User: How can a nanobody cover the greasy patches of an ABM domain-containing protein while accommodating the charged side chains among them?

Target: MFHVQRVFKSKPGKVREVATLAHRAAQNYSSAGQREDGFRVYFNIGTTPGEKNIVVLSWTADSLESVFRAENDVPKQNVKIWKALVSLTEENWIEFDEFLTPDKMVEVDDIIDSV

Starting nanobody: QLQLVESGGGLVQAGGSMRLSCAASGTILPYDMGWHRQAPGKQRELVARLDGMFLYLDDSVKGRFTISRDNTKNTVYLQMNSLKVEDTAVYYCAAGSALRRQSPKDRYDYWGQGTQVTVSS

Predicted starting complex, target first:
Amino acid sequence: MFHVQRVFKSKPGKVREVATLAHRAAQNYSSAGQREDGFRVYFNIGTTPGEKNIVVLSWTADSLESVFRAENDVPKQNVKIWKALVSLTEENWIEFDEFLTPDKMVEVDDIIDSV
Amino acid sequence: QLQLVESGGGLVQAGGSMRLSCAASGTILPYDMGWHRQAPGKQRELVARLDGMFLYLDDSVKGRFTISRDNTKNTVYLQMNSLKVEDTAVYYCAAGSALRRQSPKDRYDYWGQGTQVTVSS
């Protein structure tokens, strides 16, 4: 299971627009019958600690293919939303983090005991 | 270094269909994948891009072209239907890392050599 974050660096003054577009894209994706749910949008317009003008679209997924599906029935509305996001953002990228499941944990008692 | 090789181009009659393939030398999972084309005397233009939950299709190909990917074969496809003479161009496969902070505009790290598509009337 993966925590996935699609991150946008907004042009100055466009953070709420970018965040709203990202939210709409996620809603359209969910409404199209895609299994992805639990989408959340976070933003930093400069009123919280951290990098200013950042929008994060966050969800959890069972596989890395959730972002890079073999065939993607993307809603028509998301075509225009992508064009809008391109015009209002400076950068974007994706971050993946895997959940630490019990079968991936390792013994650390030797490390703890050595300090 | 990701290497991209296009195939499937050729001559086709207007109204016909054609499927282009782009084989990658390694995993395509962390990449946004796209198809560009360049007609004689014209600038290269983005035709289609698939990057997760977002799809770009140029207005001139909307409803006629479909982009897809096979992650197990590390291959990207462009299905072209209802072809028009105006679709005549060299078609290029391109890949841009989704993991790098970079402009969402036409910045691709890797390009194929291109495959010719010629649509005759």

Reply: Burying nonpolar surface is generally favorable, but taking water away from an unpartnered charge is costly. Initially, the binder's CDR2 lies against the target's helices and nearby residues, while CDR3 runs along a strand. Numbering is sequential along each chain, not an antibody scheme. All structures and binding changes here are computed predictions, not observations.

User: What does D32Q+R100Y+R101G do?

Reply: Predicted binding is greatly reduced. In the parent sequence, CDR3's R101 forms salt bridges with target E51 and E91 and rests on W93, while binder D32 and R100 only graze the target. The variant has no reliable pose. Losing the salt bridges is a plausible cause, but the three mutations cannot be separated.

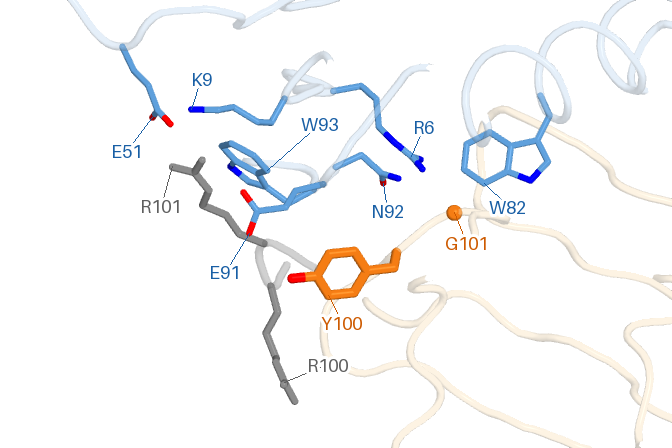
R101G and R100Y overlaid on the parent's pose near target E51, E91 and W93, with old side chains gray, new ones orange and target residues blue. Each close-up shows one of several predicted models, with close polar atoms joined by dashes; the text counts only contacts that most of the models share.

User: And M53R, in CDR2?

Reply: It is predicted to be severely damaging. Methionine sits among target A25, Y29, F39 and L57, a largely nonpolar pocket that probably cannot accommodate arginine's charge. No dependable binding geometry emerges.

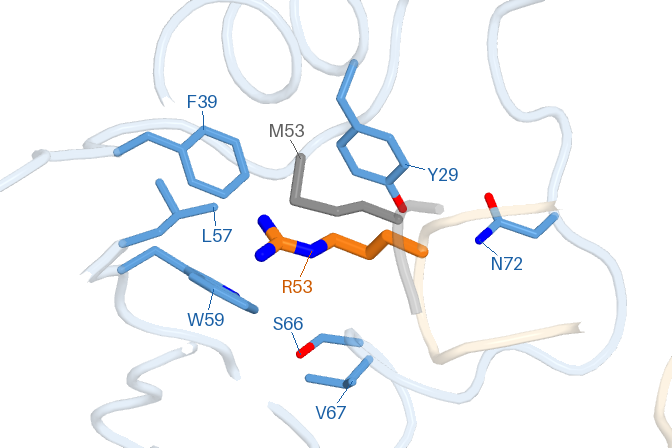
M53R overlaid on the parent's pose, with target Y29, F39 and L57.

User: What about A98S, in CDR3?

Reply: Predicted binding is improved, and this becomes the parent sequence. Serine keeps alanine's packing and backbone hydrogen bond with target I94 but loses the contact with F68. Its hydroxyl has no evident partner, so the contacts leave the gain unexplained.

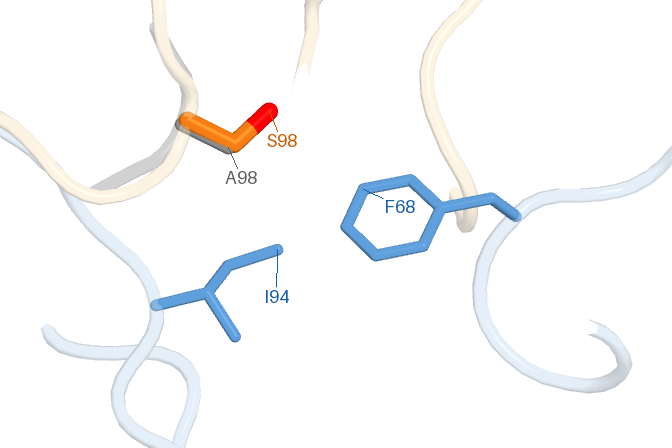
A98S beside target F68 and I94.

User: How does Y56A fare?

Reply: Predicted binding is sharply reduced. This CDR2 tyrosine lies against target K83, whereas alanine touches only W82; binder F54 also loses contact with target R6. A methyl group is probably too short to cover the lysine's hydrocarbon stem.

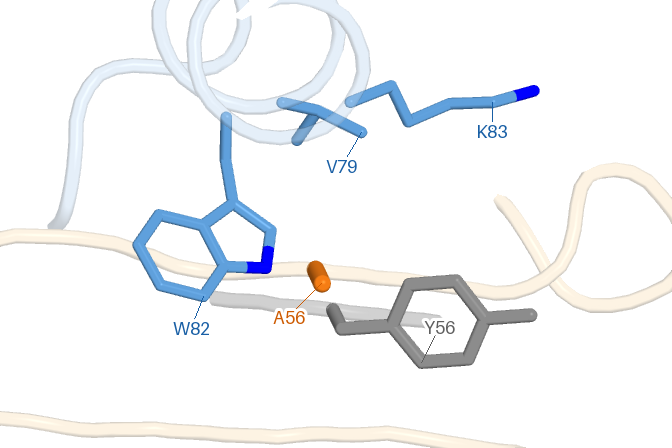
Y56A with target V79, W82 and K83.

User: What happens with L50N+F54W+P104S?

Reply: The combination is predicted to be highly damaging, and its placement is uncertain. In the parent sequence, L50 meets target V74, F54 nestles among target R6, F8, A25, W82 and L85, and P104 covers target W82 and V86. Two nonpolar residues turn polar and a fitted ring grows, any of which could spoil the packing.

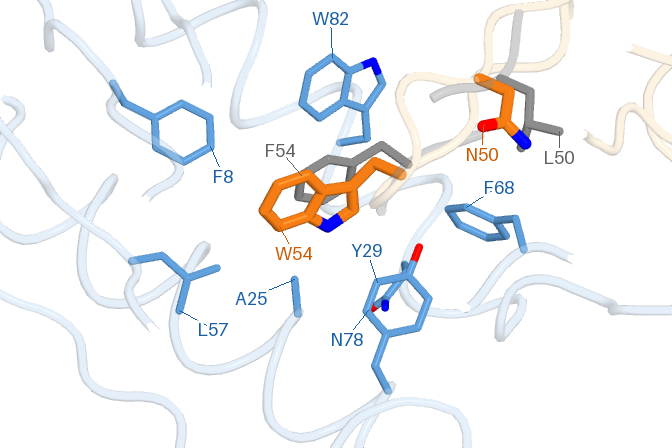
F54W and L50N, with target residues including F8, A25 and W82.

User: And F54I+R100I+R101N?

Reply: Predicted binding is greatly reduced, with no trustworthy pose. Isoleucine lacks the flat ring that F54 places between target F8 and W82, and asparagine lacks the charge that R101 offers target E51 and E91. Both are likelier causes than the peripheral R100, though neither is isolated.

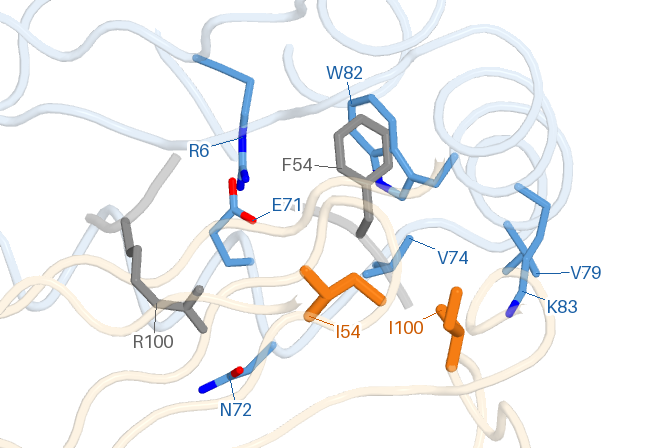
F54I and R100I, with target residues including V74, V79 and W82.

User: What of Y56D+S98M+Q102S?

Reply: This is predicted to be advantageous, and all three mutations enter the parent sequence. D56 contacts target W82 and K83, taking over the salt bridge to that lysine from binder D59. M98 retains target I94 and reaches R6, while S102 preserves the backbone hydrogen bond to target N92. The charge pairing or the added packing may help, but this variant cannot say which.

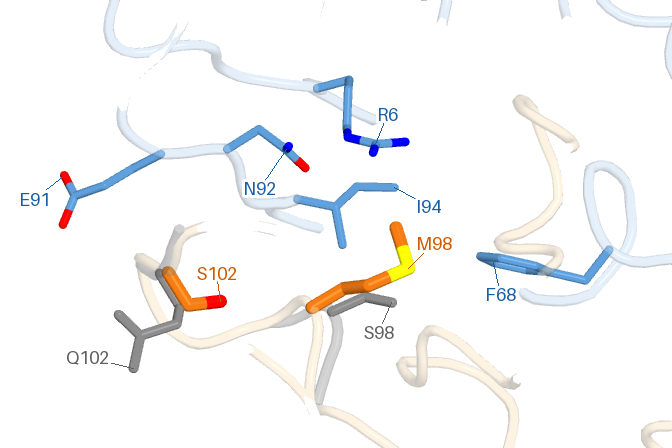
S98M and Q102S near target R6, N92 and I94.

User: How about M98L?

Reply: Predicted binding is improved, so leucine is carried forward. It trades methionine's contact with target R6 for F68 and keeps the backbone bond to I94. In CDR1, P30 now settles against target F68, I94 and F96, although a few contacts elsewhere lapse. Leucine's shape seems to suit this hydrophobic patch better than methionine's.

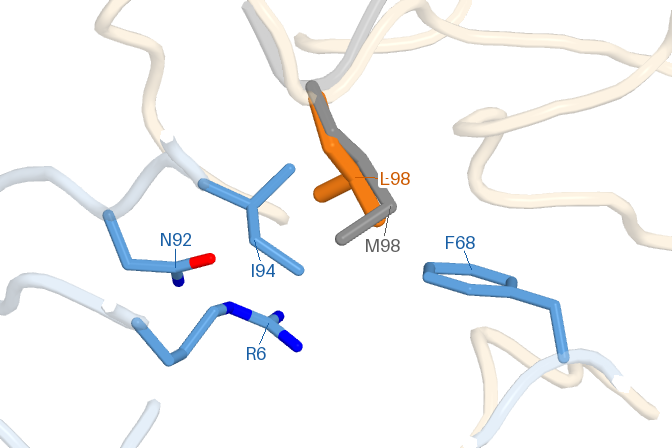
M98L among target R6, F68, N92 and I94.

User: And L98V?

Reply: It is predicted to be strongly damaging. Valine still touches target F68 and I94, keeps the backbone bond and adds F96, while binder P30 loses its packing there. Branching right beside the backbone may alter how the loops sit, but the contacts alone do not explain so large a drop.

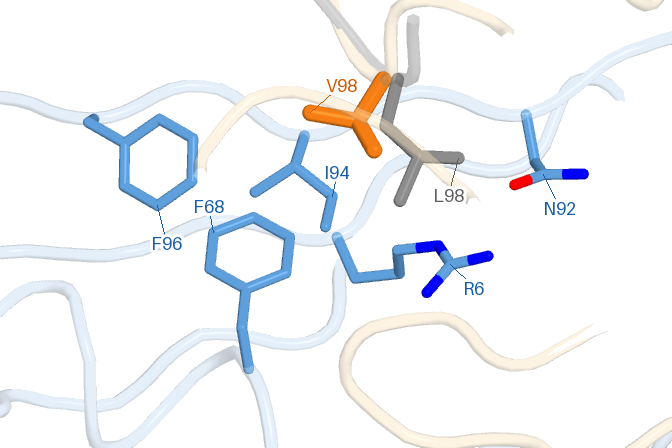
L98V with target F68, I94 and F96.

User: What does P30I+G52N+R107E give?

Reply: Predicted binding is much reduced. I30 merely brushes the patch that proline covers. Glycine's backbone hydrogen bond to target N72 gives way to an asparagine that bonds to target R6 and presses against V67 and F68. E107 loses arginine's hydrogen bonds to target N92 and finds no lasting partner, even though it removes a positive charge near target R6. Each mutation could contribute.

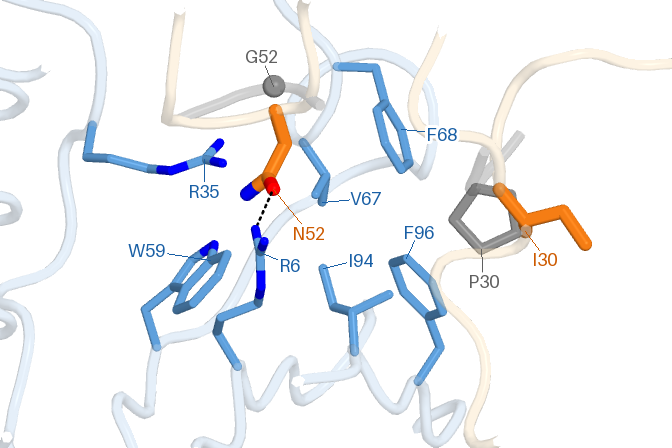
G52N and P30I near target R6, V67, F68 and F96.

User: What about R49K, in CDR2?

Reply: Predicted binding is reduced. Both side chains lie against target W82, close to the like charge of R6, though binder P30 loses its packing in the variant. Arginine's flat guanidinium may suit the indole ring better, but the contacts at this position show no difference.

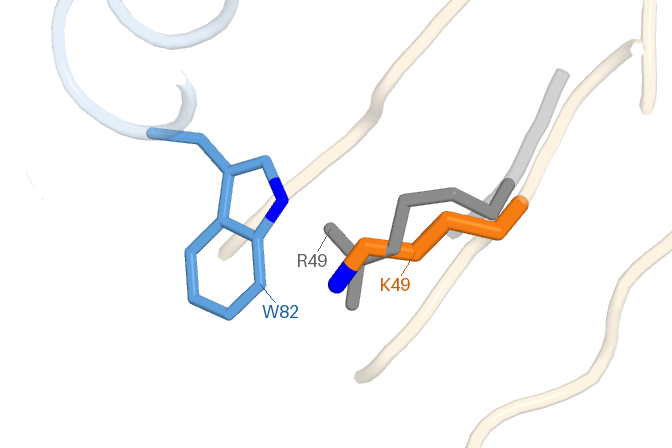
R49K beside target W82.

User: And D51Y?

Reply: This mutation is predicted to be very damaging. The CDR2 aspartate forms a salt bridge with target R6; tyrosine instead touches and hydrogen-bonds to target W82. Those new contacts apparently cannot replace a countercharge for an arginine that also has binder R49 and R107 nearby.

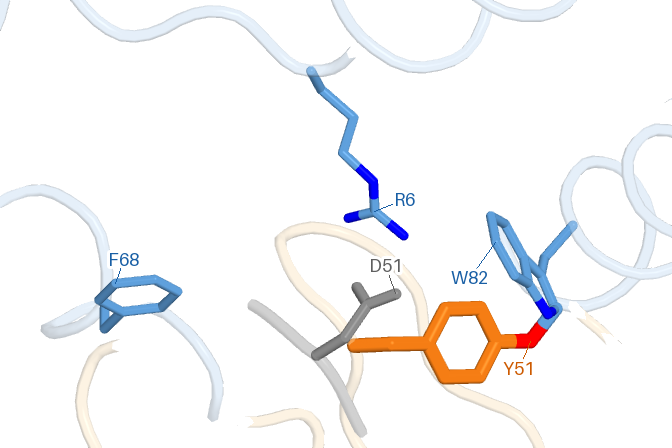
D51Y with target R6, F68 and W82.

User: How does D56I do?

Reply: Predicted binding is greatly reduced. Isoleucine keeps target W82 but loses both the packing and the salt bridge with K83, and binder R49 and L50 shed contacts too. As with alanine, failing to engage the lysine is the likely cost.

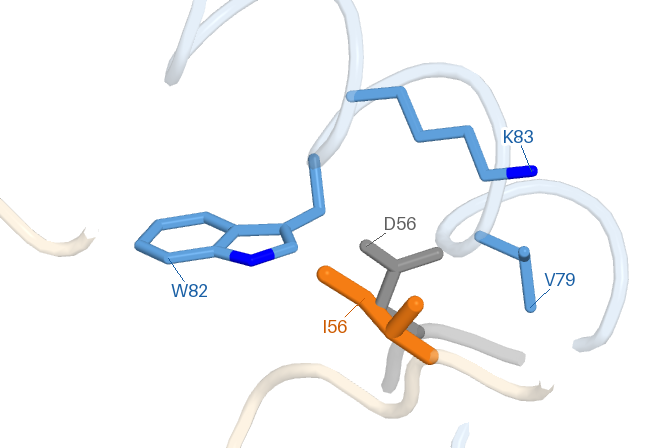
D56I near target V79, W82 and K83.

User: And D56Y?

Reply: Predicted binding is reduced, though less severely. Restoring tyrosine keeps the packing against target W82 and K83, but the salt bridge goes, as does binder L57's backbone hydrogen bond to that lysine. This isolates a benefit of aspartate, and suggests that touching the lysine helps and pairing with its charge helps more.

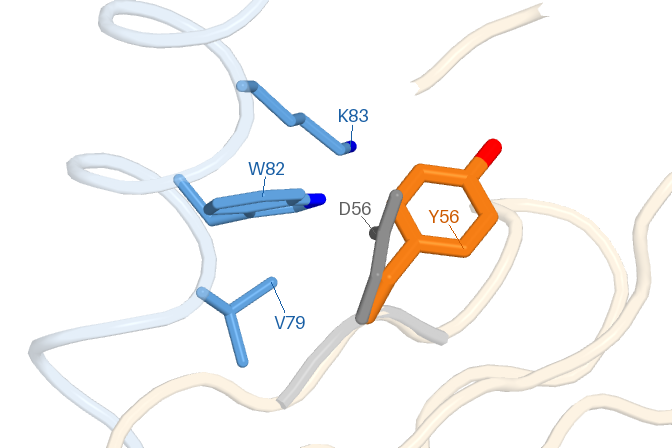
D56Y alongside target V79, W82 and K83.

User: What happens with R49W?

Reply: It is predicted to be severely damaging. Unlike arginine, which leans on target W82, tryptophan holds no stable contact, and binder M53, F54 and D56 each lose some packing. The bulky ring may unsettle CDR2 as a whole.

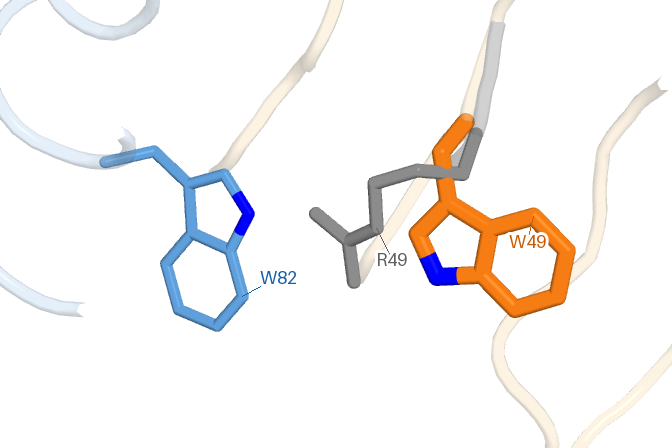
R49W shown with target W82.

User: What about D32A+L98G+R107Y?

Reply: Predicted binding is sharply reduced. Position 32 has no persistent target contact either way. G98 keeps the backbone bond to target I94 but has no side chain to cover F68 and I94, and Y107 gives up the hydrogen bonds to target N92. Either loss, or glycine's flexibility, could be responsible.

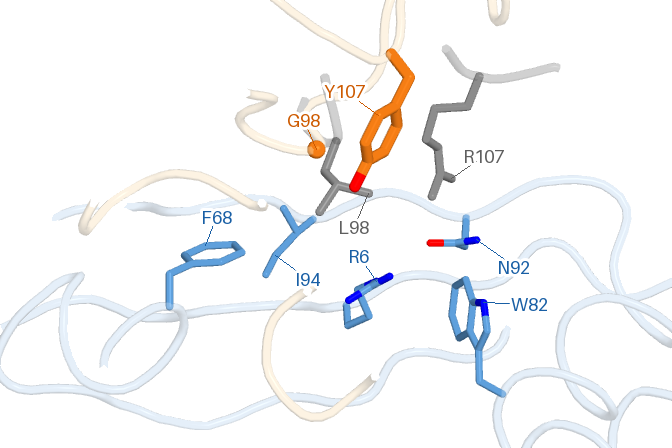
L98G and R107Y with target R6, F68, N92 and I94.

User: And P30T?

Reply: It is predicted to be tolerated, with binding essentially unchanged, and the parent sequence keeps proline. Threonine only skims target F68 and F96 and leaves I94, while binder L29, M53 and L99 gain contacts and others fade. Proline's packing thus seems replaceable, so its loss is a weak explanation for other variants' declines.

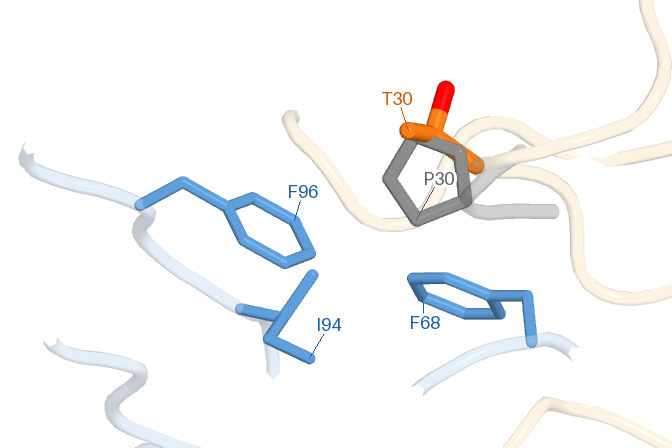
P30T near target F68, I94 and F96.

User: Which sequence ranks highest overall?

Reply: The one carrying Y56D+A98L+Q102S relative to the start, over which its predicted binding is greatly improved. Its modelled interface is confident.

Final nanobody: QLQLVESGGGLVQAGGSMRLSCAASGTILPYDMGWHRQAPGKQRELVARLDGMFLDLDDSVKGRFTISRDNTKNTVYLQMNSLKVEDTAVYYCAAGSLLRRSSPKDRYDYWGQGTQVTVSS

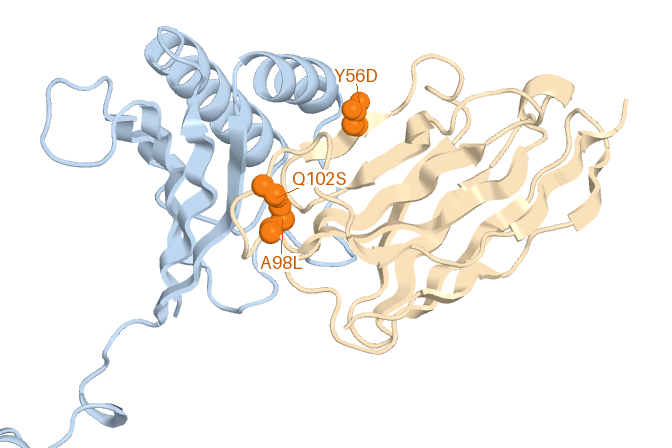
The final complex, with the target pale blue, the binder pale orange and side chains that differ from the start as orange spheres.

User: What does this target want from a binder?

Reply: The predictions favor a hydrophobic CDR2 core flanked by acidic residues. Binder M53 fills the pocket at target Y29, F39 and L57, and binder F54 sits by target F8 and W82, although that phenylalanine is never mutated alone. Aspartates at binder positions 51 and 56 pair with target R6 and K83, and arginine at 49 is preferred to lysine or tryptophan.

In CDR3, they favor leucine at 98 against target F68 and I94, with backbone hydrogen bonds from 98 and 102 to the target strand. Binder R101 and R107 look worth keeping for their polar contacts, though the evidence comes only from combined mutations, and S102 has no demonstrated benefit of its own. CDR1 position 30 accepts proline or threonine.

The predictions argue against a positive charge at 53, tryptophan at 49, valine at 98, and trading either aspartate for a nonpolar or aromatic side chain.